# Designing a minibinder against a Stenotrophomonas head-tail joining protein

The starting design is a 94-residue minibinder that lays two helices against the head-tail joining protein of Stenotrophomonas. All complexes here are models, and the binding outcomes are predicted from them, not measured.

Target (possibly one domain of the protein): MSDADMAFADLHVDLFEVFGRDGTVRRGSADAVPVRVVIEQGVERYGTNGEVVATVTVLSFMSSQWVPSAGDVVAVGAWIKKVEVLDSDDGFVAKAVMYG

Starting binder: QKLLSKKEFRKNLKKIIKLAKKFMRKIKKEGEKNGKNEKKATRLIDFLSEIMKAYEKAEKEGIKVRIESNGYVFELDPKKNDISLTETEEEEEQ

This is the structural model for those sequences.
Amino acid sequence: MSDADMAFADLHVDLFEVFGRDGTVRRGSADAVPVRVVIEQGVERYGTNGEVVATVTVLSFMSSQWVPSAGDVVAVGAWIKKVEVLDSDDGFVAKAVMYG
Amino acid sequence: QKLLSKKEFRKNLKKIIKLAKKFMRKIKKEGEKNGKNEKKATRLIDFLSEIMKAYEKAEKEGIKVRIESNGYVFELDPKKNDISLTETEEEEEQ
Repeated sequence: MSDADMAFADLHVDLFEVFGRDGTVRRGSADAVPVRVVIEQGVERYGTNGEVVATVTVLSFMSSQWVPSAGDVVAVGAWIKKVEVLDSDDGFVAKAVMYG
Repeated sequence: QKLLSKKEFRKNLKKIIKLAKKFMRKIKKEGEKNGKNEKKATRLIDFLSEIMKAYEKAEKEGIKVRIESNGYVFELDPKKNDISLTETEEEEEQ
């Protein structure tokens, strides 16, 4: 791991500390584990013609901590939602679209 | 054609981190005032992931890199001691 890899990883940790929220994630029957997530509500999704077809909630995870999969249940305080789909994972940040 | 040394790249890395923290503080202050900052925070987080890949390319391959996305521009030329990370335009519709 290069000096740059470590510096950017540390920077992502700092970003999640400032903007993220503590929660838990549970997969199937396994015990819930702690995660820190950034929650973005009101994310517009576009169709092939550029029209808005949905407004969704997207959670960002540090990929080193957790890579979400469909069916994962995330709890942040009283906010409890299920992962619909993994949207992207660039090796540092994994994004999930949440149900409802 | 003289490439930047490892010492010069480490100096550039420190500049990138300092600029990123400046943007982080700006977004935090906006959130304290307006109560919403998750979109801008997510955009900065995503852009920093892209910067790391570009930085490694510039250092290891000796090529000039330029990334414009998420409302930011990053540039690094490994043949010049010149690095920038700037906010582009503030697009209110985003």

Binder helix 1 runs along a helical face of the target that displays F8, L11, L15 and F19. Helix 2 shares that hydrophobic surface and also reaches target H12, D90 and F92, plus strand residues E40, V93 and K95. Each trial mutates the template, meaning the best binder so far.

## The polar side of helix 2

Trial 1 is D46->S, where the binder's aspartate forms a salt bridge with target K95. With D46->S, predicted binding holds about steady. Serine hydrogen-bonds to K95, while binder I45 loses contact with target F16. The charge pair seems dispensable when a small polar group replaces it. The template keeps D46.

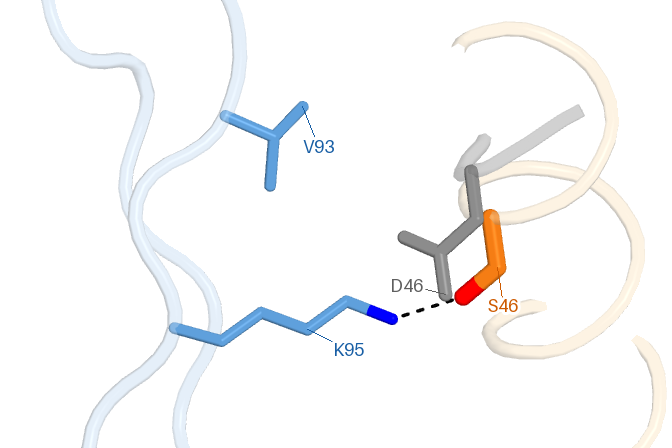
D46->S near target V93 and K95, with the old side chain gray, the new one orange and target residues blue. The close-ups each come from a single predicted structure, whose polar contacts are dashed; the description keeps to bonds found in a majority of the models.

Trial 2, S49->N, replaces a serine that hydrogen-bonds to target H12 and D90 and rests against F92. The variant's modelled grip on the target loosens sharply. It has no reliable placement, so its contacts can't be read. Possibly this spot is too confined for the larger amide.

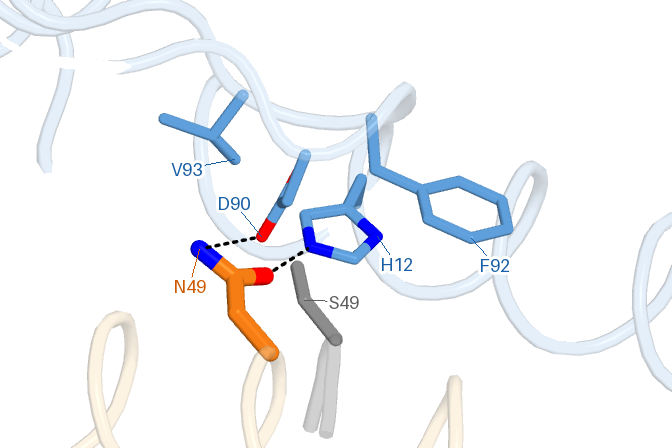
S49->N with target H12, D90, F92 and V93.

Trial 3 is K39->A, at a lysine that only grazes target E40. The variant's predicted affinity increases, and it becomes the template. Alanine grazes E40 too, so the contacts don't explain the gain.

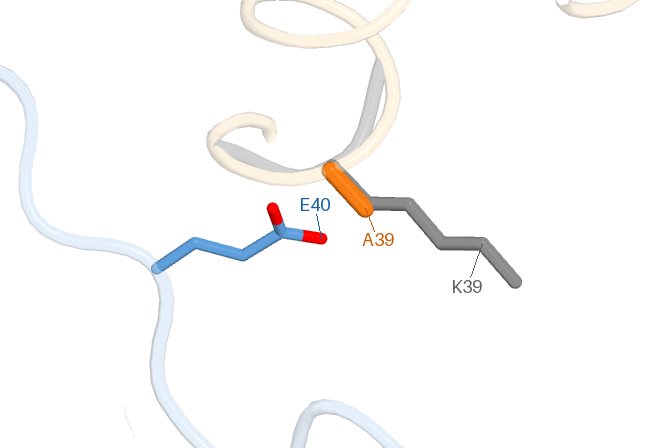
K39->A beside target E40.

## Helix 1 and the start of helix 2

Trial 4 combines L13->D + E38->Q. Binder L13 lies against target A4, A7 and F8, and binder E38 against target I39. For predicted binding, the pair is very harmful.

Of the leucine's partners, D13 keeps only A4. Q38 hydrogen-bonds to the backbone of target F19 and binder T42 to target E40, while binder M24 loses target V18 and F19. Putting a charge on a hydrophobic patch is the likelier culprit, but neither mutation is tested alone.

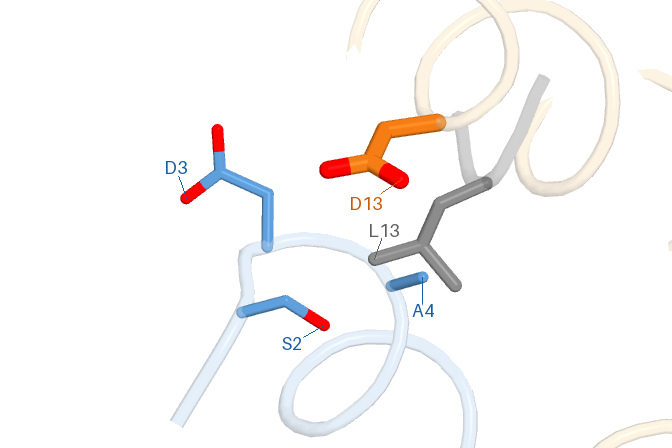
L13->D near target S2, D3 and A4, with the old binder laid onto the new pose.

Trial 5 is E38->D + D46->N, changing the residues that touch target I39 and form the salt bridge with target K95. With this pair, the binder's computed affinity falls.

D38 now sits against target E40, and N46 hydrogen-bonds to K95. Binder T42 gains a hydrogen bond to E40, but binder S49 loses its bond to target H12. Since serine is tolerated at 46, the missing salt bridge alone is an unlikely explanation. Bringing two acids together may cost something, though the mutations can't be separated.

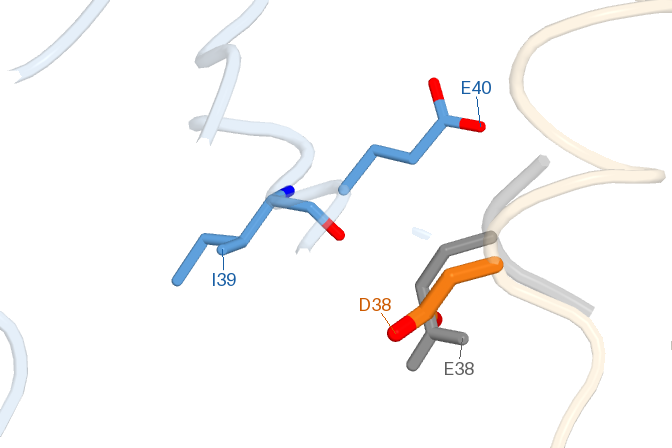
E38->D with target I39 and E40.

## The central hydrophobic face

Trial 6, M24->I, alters a methionine that covers target L15, V18 and F19. With M24->I, predicted binding weakens. Isoleucine touches the same residues, and binder T42 again picks up a hydrogen bond to target E40, so the contacts offer no clear cause. Flexible methionine may follow this surface better than a stiff, beta-branched side chain.

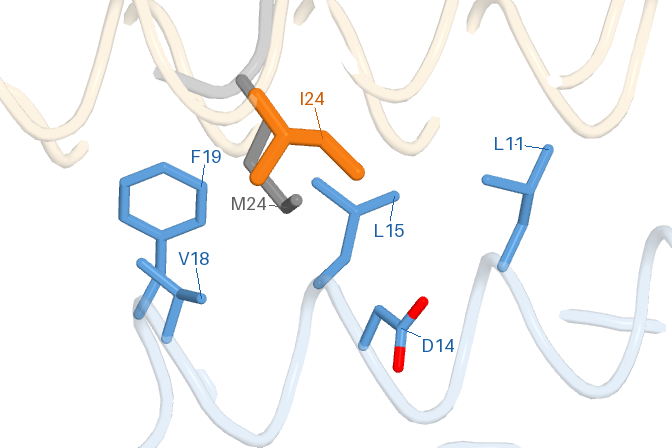
M24->I among target L11, D14, L15, V18 and F19.

Trial 7 is I51->Y, where the isoleucine leans on target F8. The variant's predicted grip loosens greatly, and the model can't settle on how it docks. A plausible reading is that a tyrosine ring has no room beside F8.

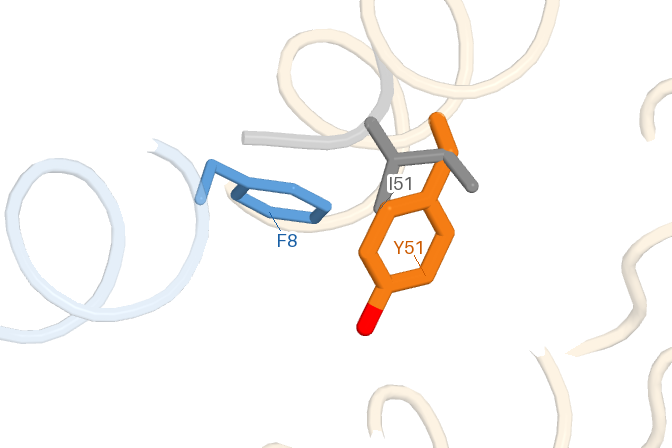
I51->Y next to target F8.

## Along the length of helix 2

Trial 8, D46->Y, returns to the salt bridge with target K95. The variant's computed affinity decreases steeply. Tyrosine lies against K95 with no polar bond to it. Aspartate and serine both engage the lysine's charged tip, so the position seems to suit a compact polar partner better than a bulky ring.

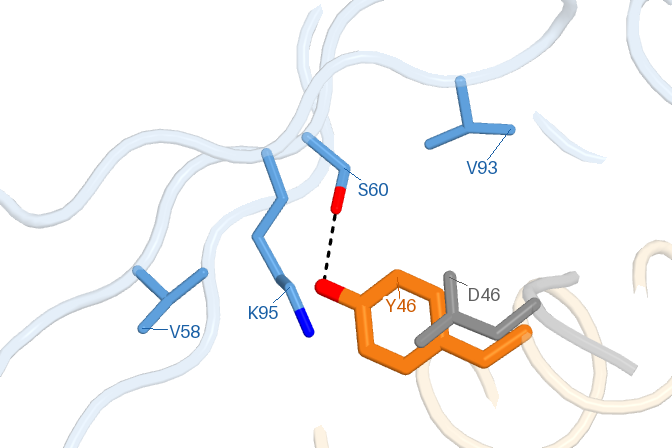
D46->Y with target V58, S60, V93 and K95.

Trial 9 is L44->W, at a leucine that touches target L15. For modelled binding, L44->W is strongly harmful.

Tryptophan contacts target F19 instead, and the whole binder shifts. Binder T42, I45 and L48 gain contacts with target E40, V38 and H12 respectively, but binder I16 leaves target F8, and binder S49 loses its hydrogen bond to H12. The indole probably forces a poorer overall fit, which the new contacts don't repay.

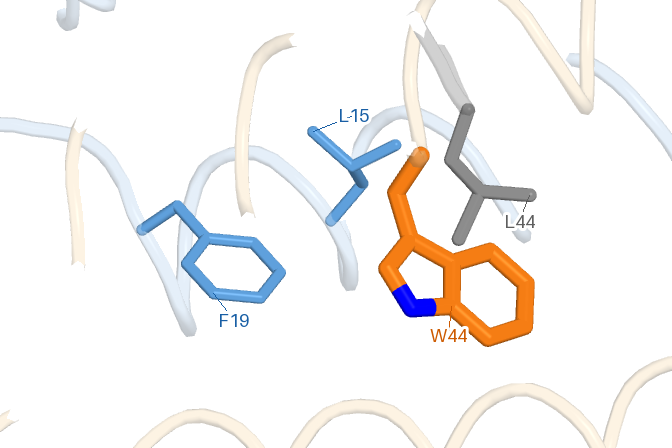
L44->W with target L15 and F19.

Trial 10, A41->M, lengthens an alanine that sits against target F19. With A41->M, the binder's predicted affinity falls a long way, and no dependable docked structure emerges. Alanine's small size may be what lets helix 2 approach F19 closely.

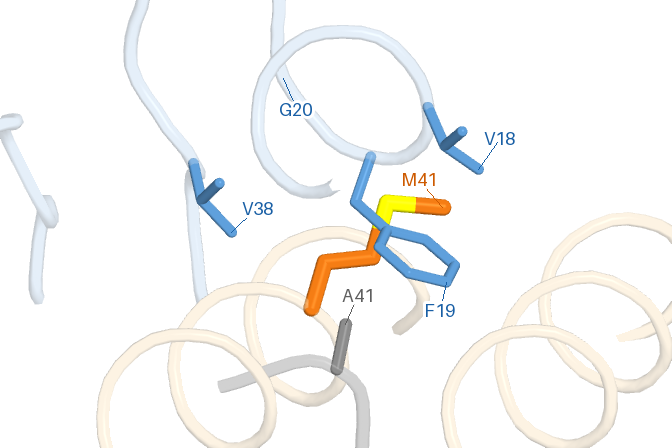
A41->M near target V18, F19, G20 and V38, with the variant laid onto the earlier design's pose.

## Around target F8

Trial 11 is M52->Y. In the template, this methionine touches target D5, F8 and F92. With M52->Y, predicted binding improves, and the mutation is carried forward.

Tyrosine keeps those partners, adds target A4 and hydrogen-bonds to D5. Binder I45 also gains a backbone hydrogen bond to target H12, although binder D46 ends up near the like-charged target D90. Tyrosine likely suits this mixed site because its ring can meet the phenylalanines while its hydroxyl serves the aspartate.

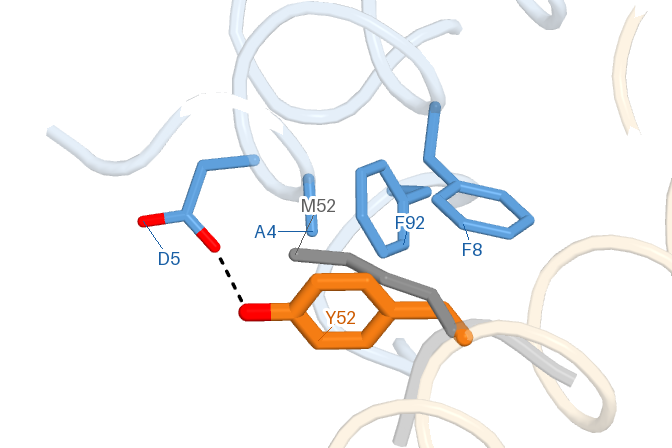
M52->Y with target A4, D5, F8 and F92.

Trial 12 pairs N12->I + L48->I. Binder N12 has no consistent target contact, while binder L48 touches target L11 and L15. The variant's modelled grip tightens, and both mutations enter the template.

I12 still makes no lasting contact, but I48 now reaches target F8 and H12 as well as L11 and L15. Binder E38 gains contact with target E40 and a hydrogen bond to the backbone of target Q41, and binder I45 reaches target V38. Better packing at 48 is the natural guess, but an indirect contribution from I12 can't be excluded.

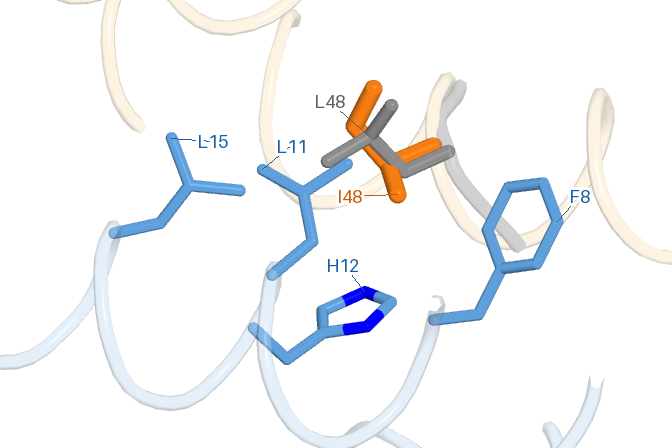
L48->I among target F8, L11, H12 and L15.

## The rim and the site by target D90

Trial 13 is A39->K + E56->L. Binder A39 skims target E40, and binder E56 sits near the like-charged target D5. The variant's predicted affinity is roughly maintained, so the template stands. K39 only skims E40 as well, and L56 just brushes target A4. Removing the apparent repulsion brings no net gain in this pairing.

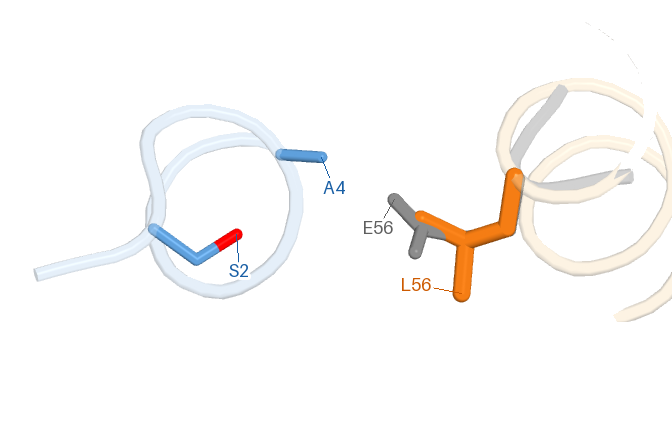
E56->L near target S2 and A4.

Trial 14 combines G31->A + A39->K. Binder G31 has no persistent target contact, and A39 has just its glancing one with target E40. For computed binding, the pair is essentially inconsequential and isn't kept. A31 stays off the interface, K39 remains marginal, and binder N37 loses contact with target F19. Alanine generally favors a helix more than glycine does, but no benefit shows here.

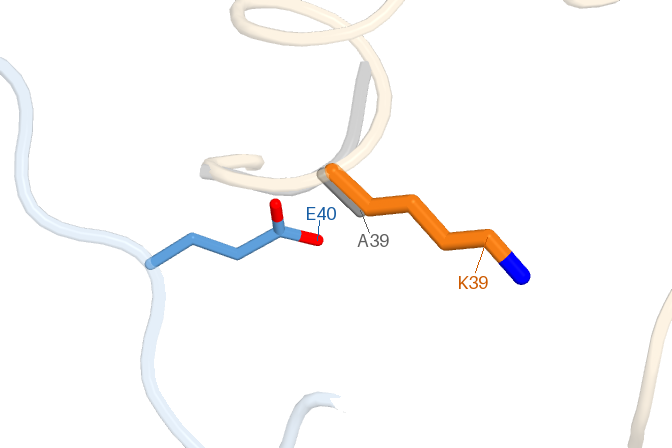
A39->K from trial 14, beside target E40.

Trial 15, S49->G, removes the side chain that hydrogen-bonds to target H12 and D90. With S49->G, the binder's predicted affinity stays about where it was, and the template keeps serine.

Glycine makes only faint contact with D90. Binder I16 and L44 lose target F8 and L15 respectively, and binder I45 loses its backbone bond to H12. With glycine tolerated here and asparagine very costly in the starting design, small size seems to matter more than the serine's hydrogen bonds.

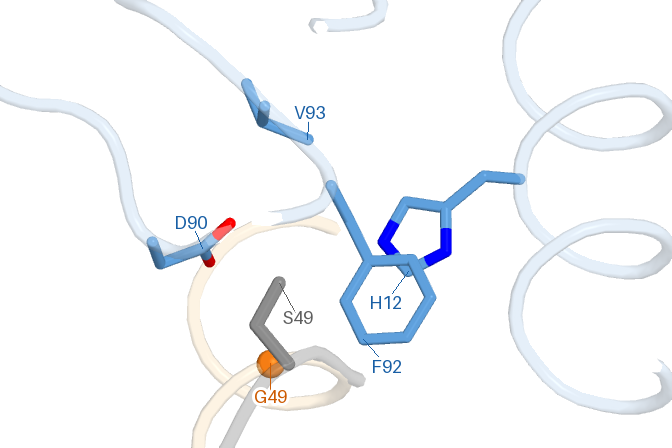
S49->G with target H12, D90, F92 and V93.

Trial 16 is A39->K alone, at the alanine that brushes target E40. With A39->K, predicted binding holds roughly steady, and the template is unchanged. Lysine again makes only slight contact with E40. The advantage alanine shows in trial 3 doesn't reappear in this background, so it may be modest or depend on context.

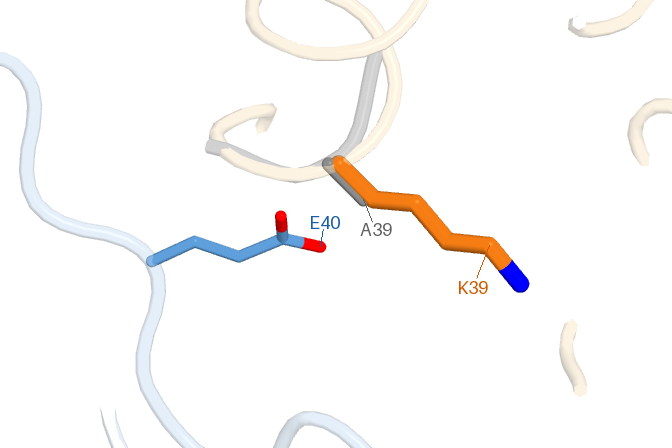
A39->K from trial 16, beside target E40.

## The whole interface

The best design is the one from trial 12, carrying N12->I + K39->A + L48->I + M52->Y. Its modelled interface is confident, and it is predicted to bind far better than the starting design.

Final binder: QKLLSKKEFRKILKKIIKLAKKFMRKIKKEGEKNGKNEAKATRLIDFISEIYKAYEKAEKEGIKVRIESNGYVFELDPKKNDISLTETEEEEEQ

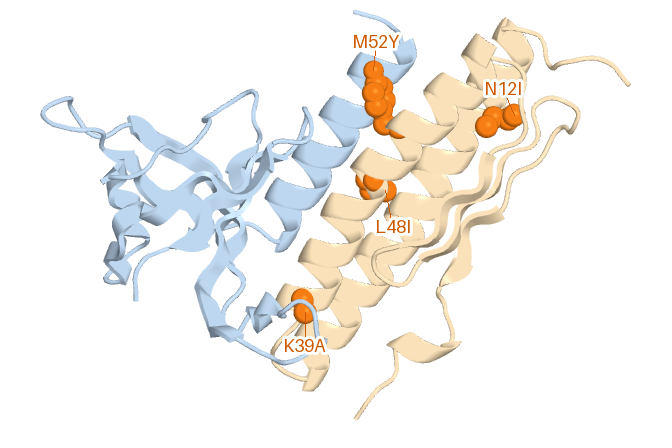
The final complex, with the target pale blue, the binder pale orange and side chains that differ from the start as orange spheres.

The predictions favor close hydrophobic coverage of target F8, L11, L15 and F19. Binder L13, M24, L44, I45, I48 and I51 carry much of it with aliphatic side chains or flexible methionine, although I45 is never varied and the evidence at 13 and 48 comes from paired mutations. At binder 52 they favor tyrosine, which meets target F8 and F92 and hydrogen-bonds to D5.

Elsewhere they favor small residues: alanine at binder 41, serine or glycine at 49, and aspartate or serine at 46, facing target K95. Binder 31, 39 and 56 look fairly permissive in the combinations tried. The predictions argue against extra bulk at 41, 44, 46, 49 and 51, against isoleucine at 24, and probably against a negative charge at 13.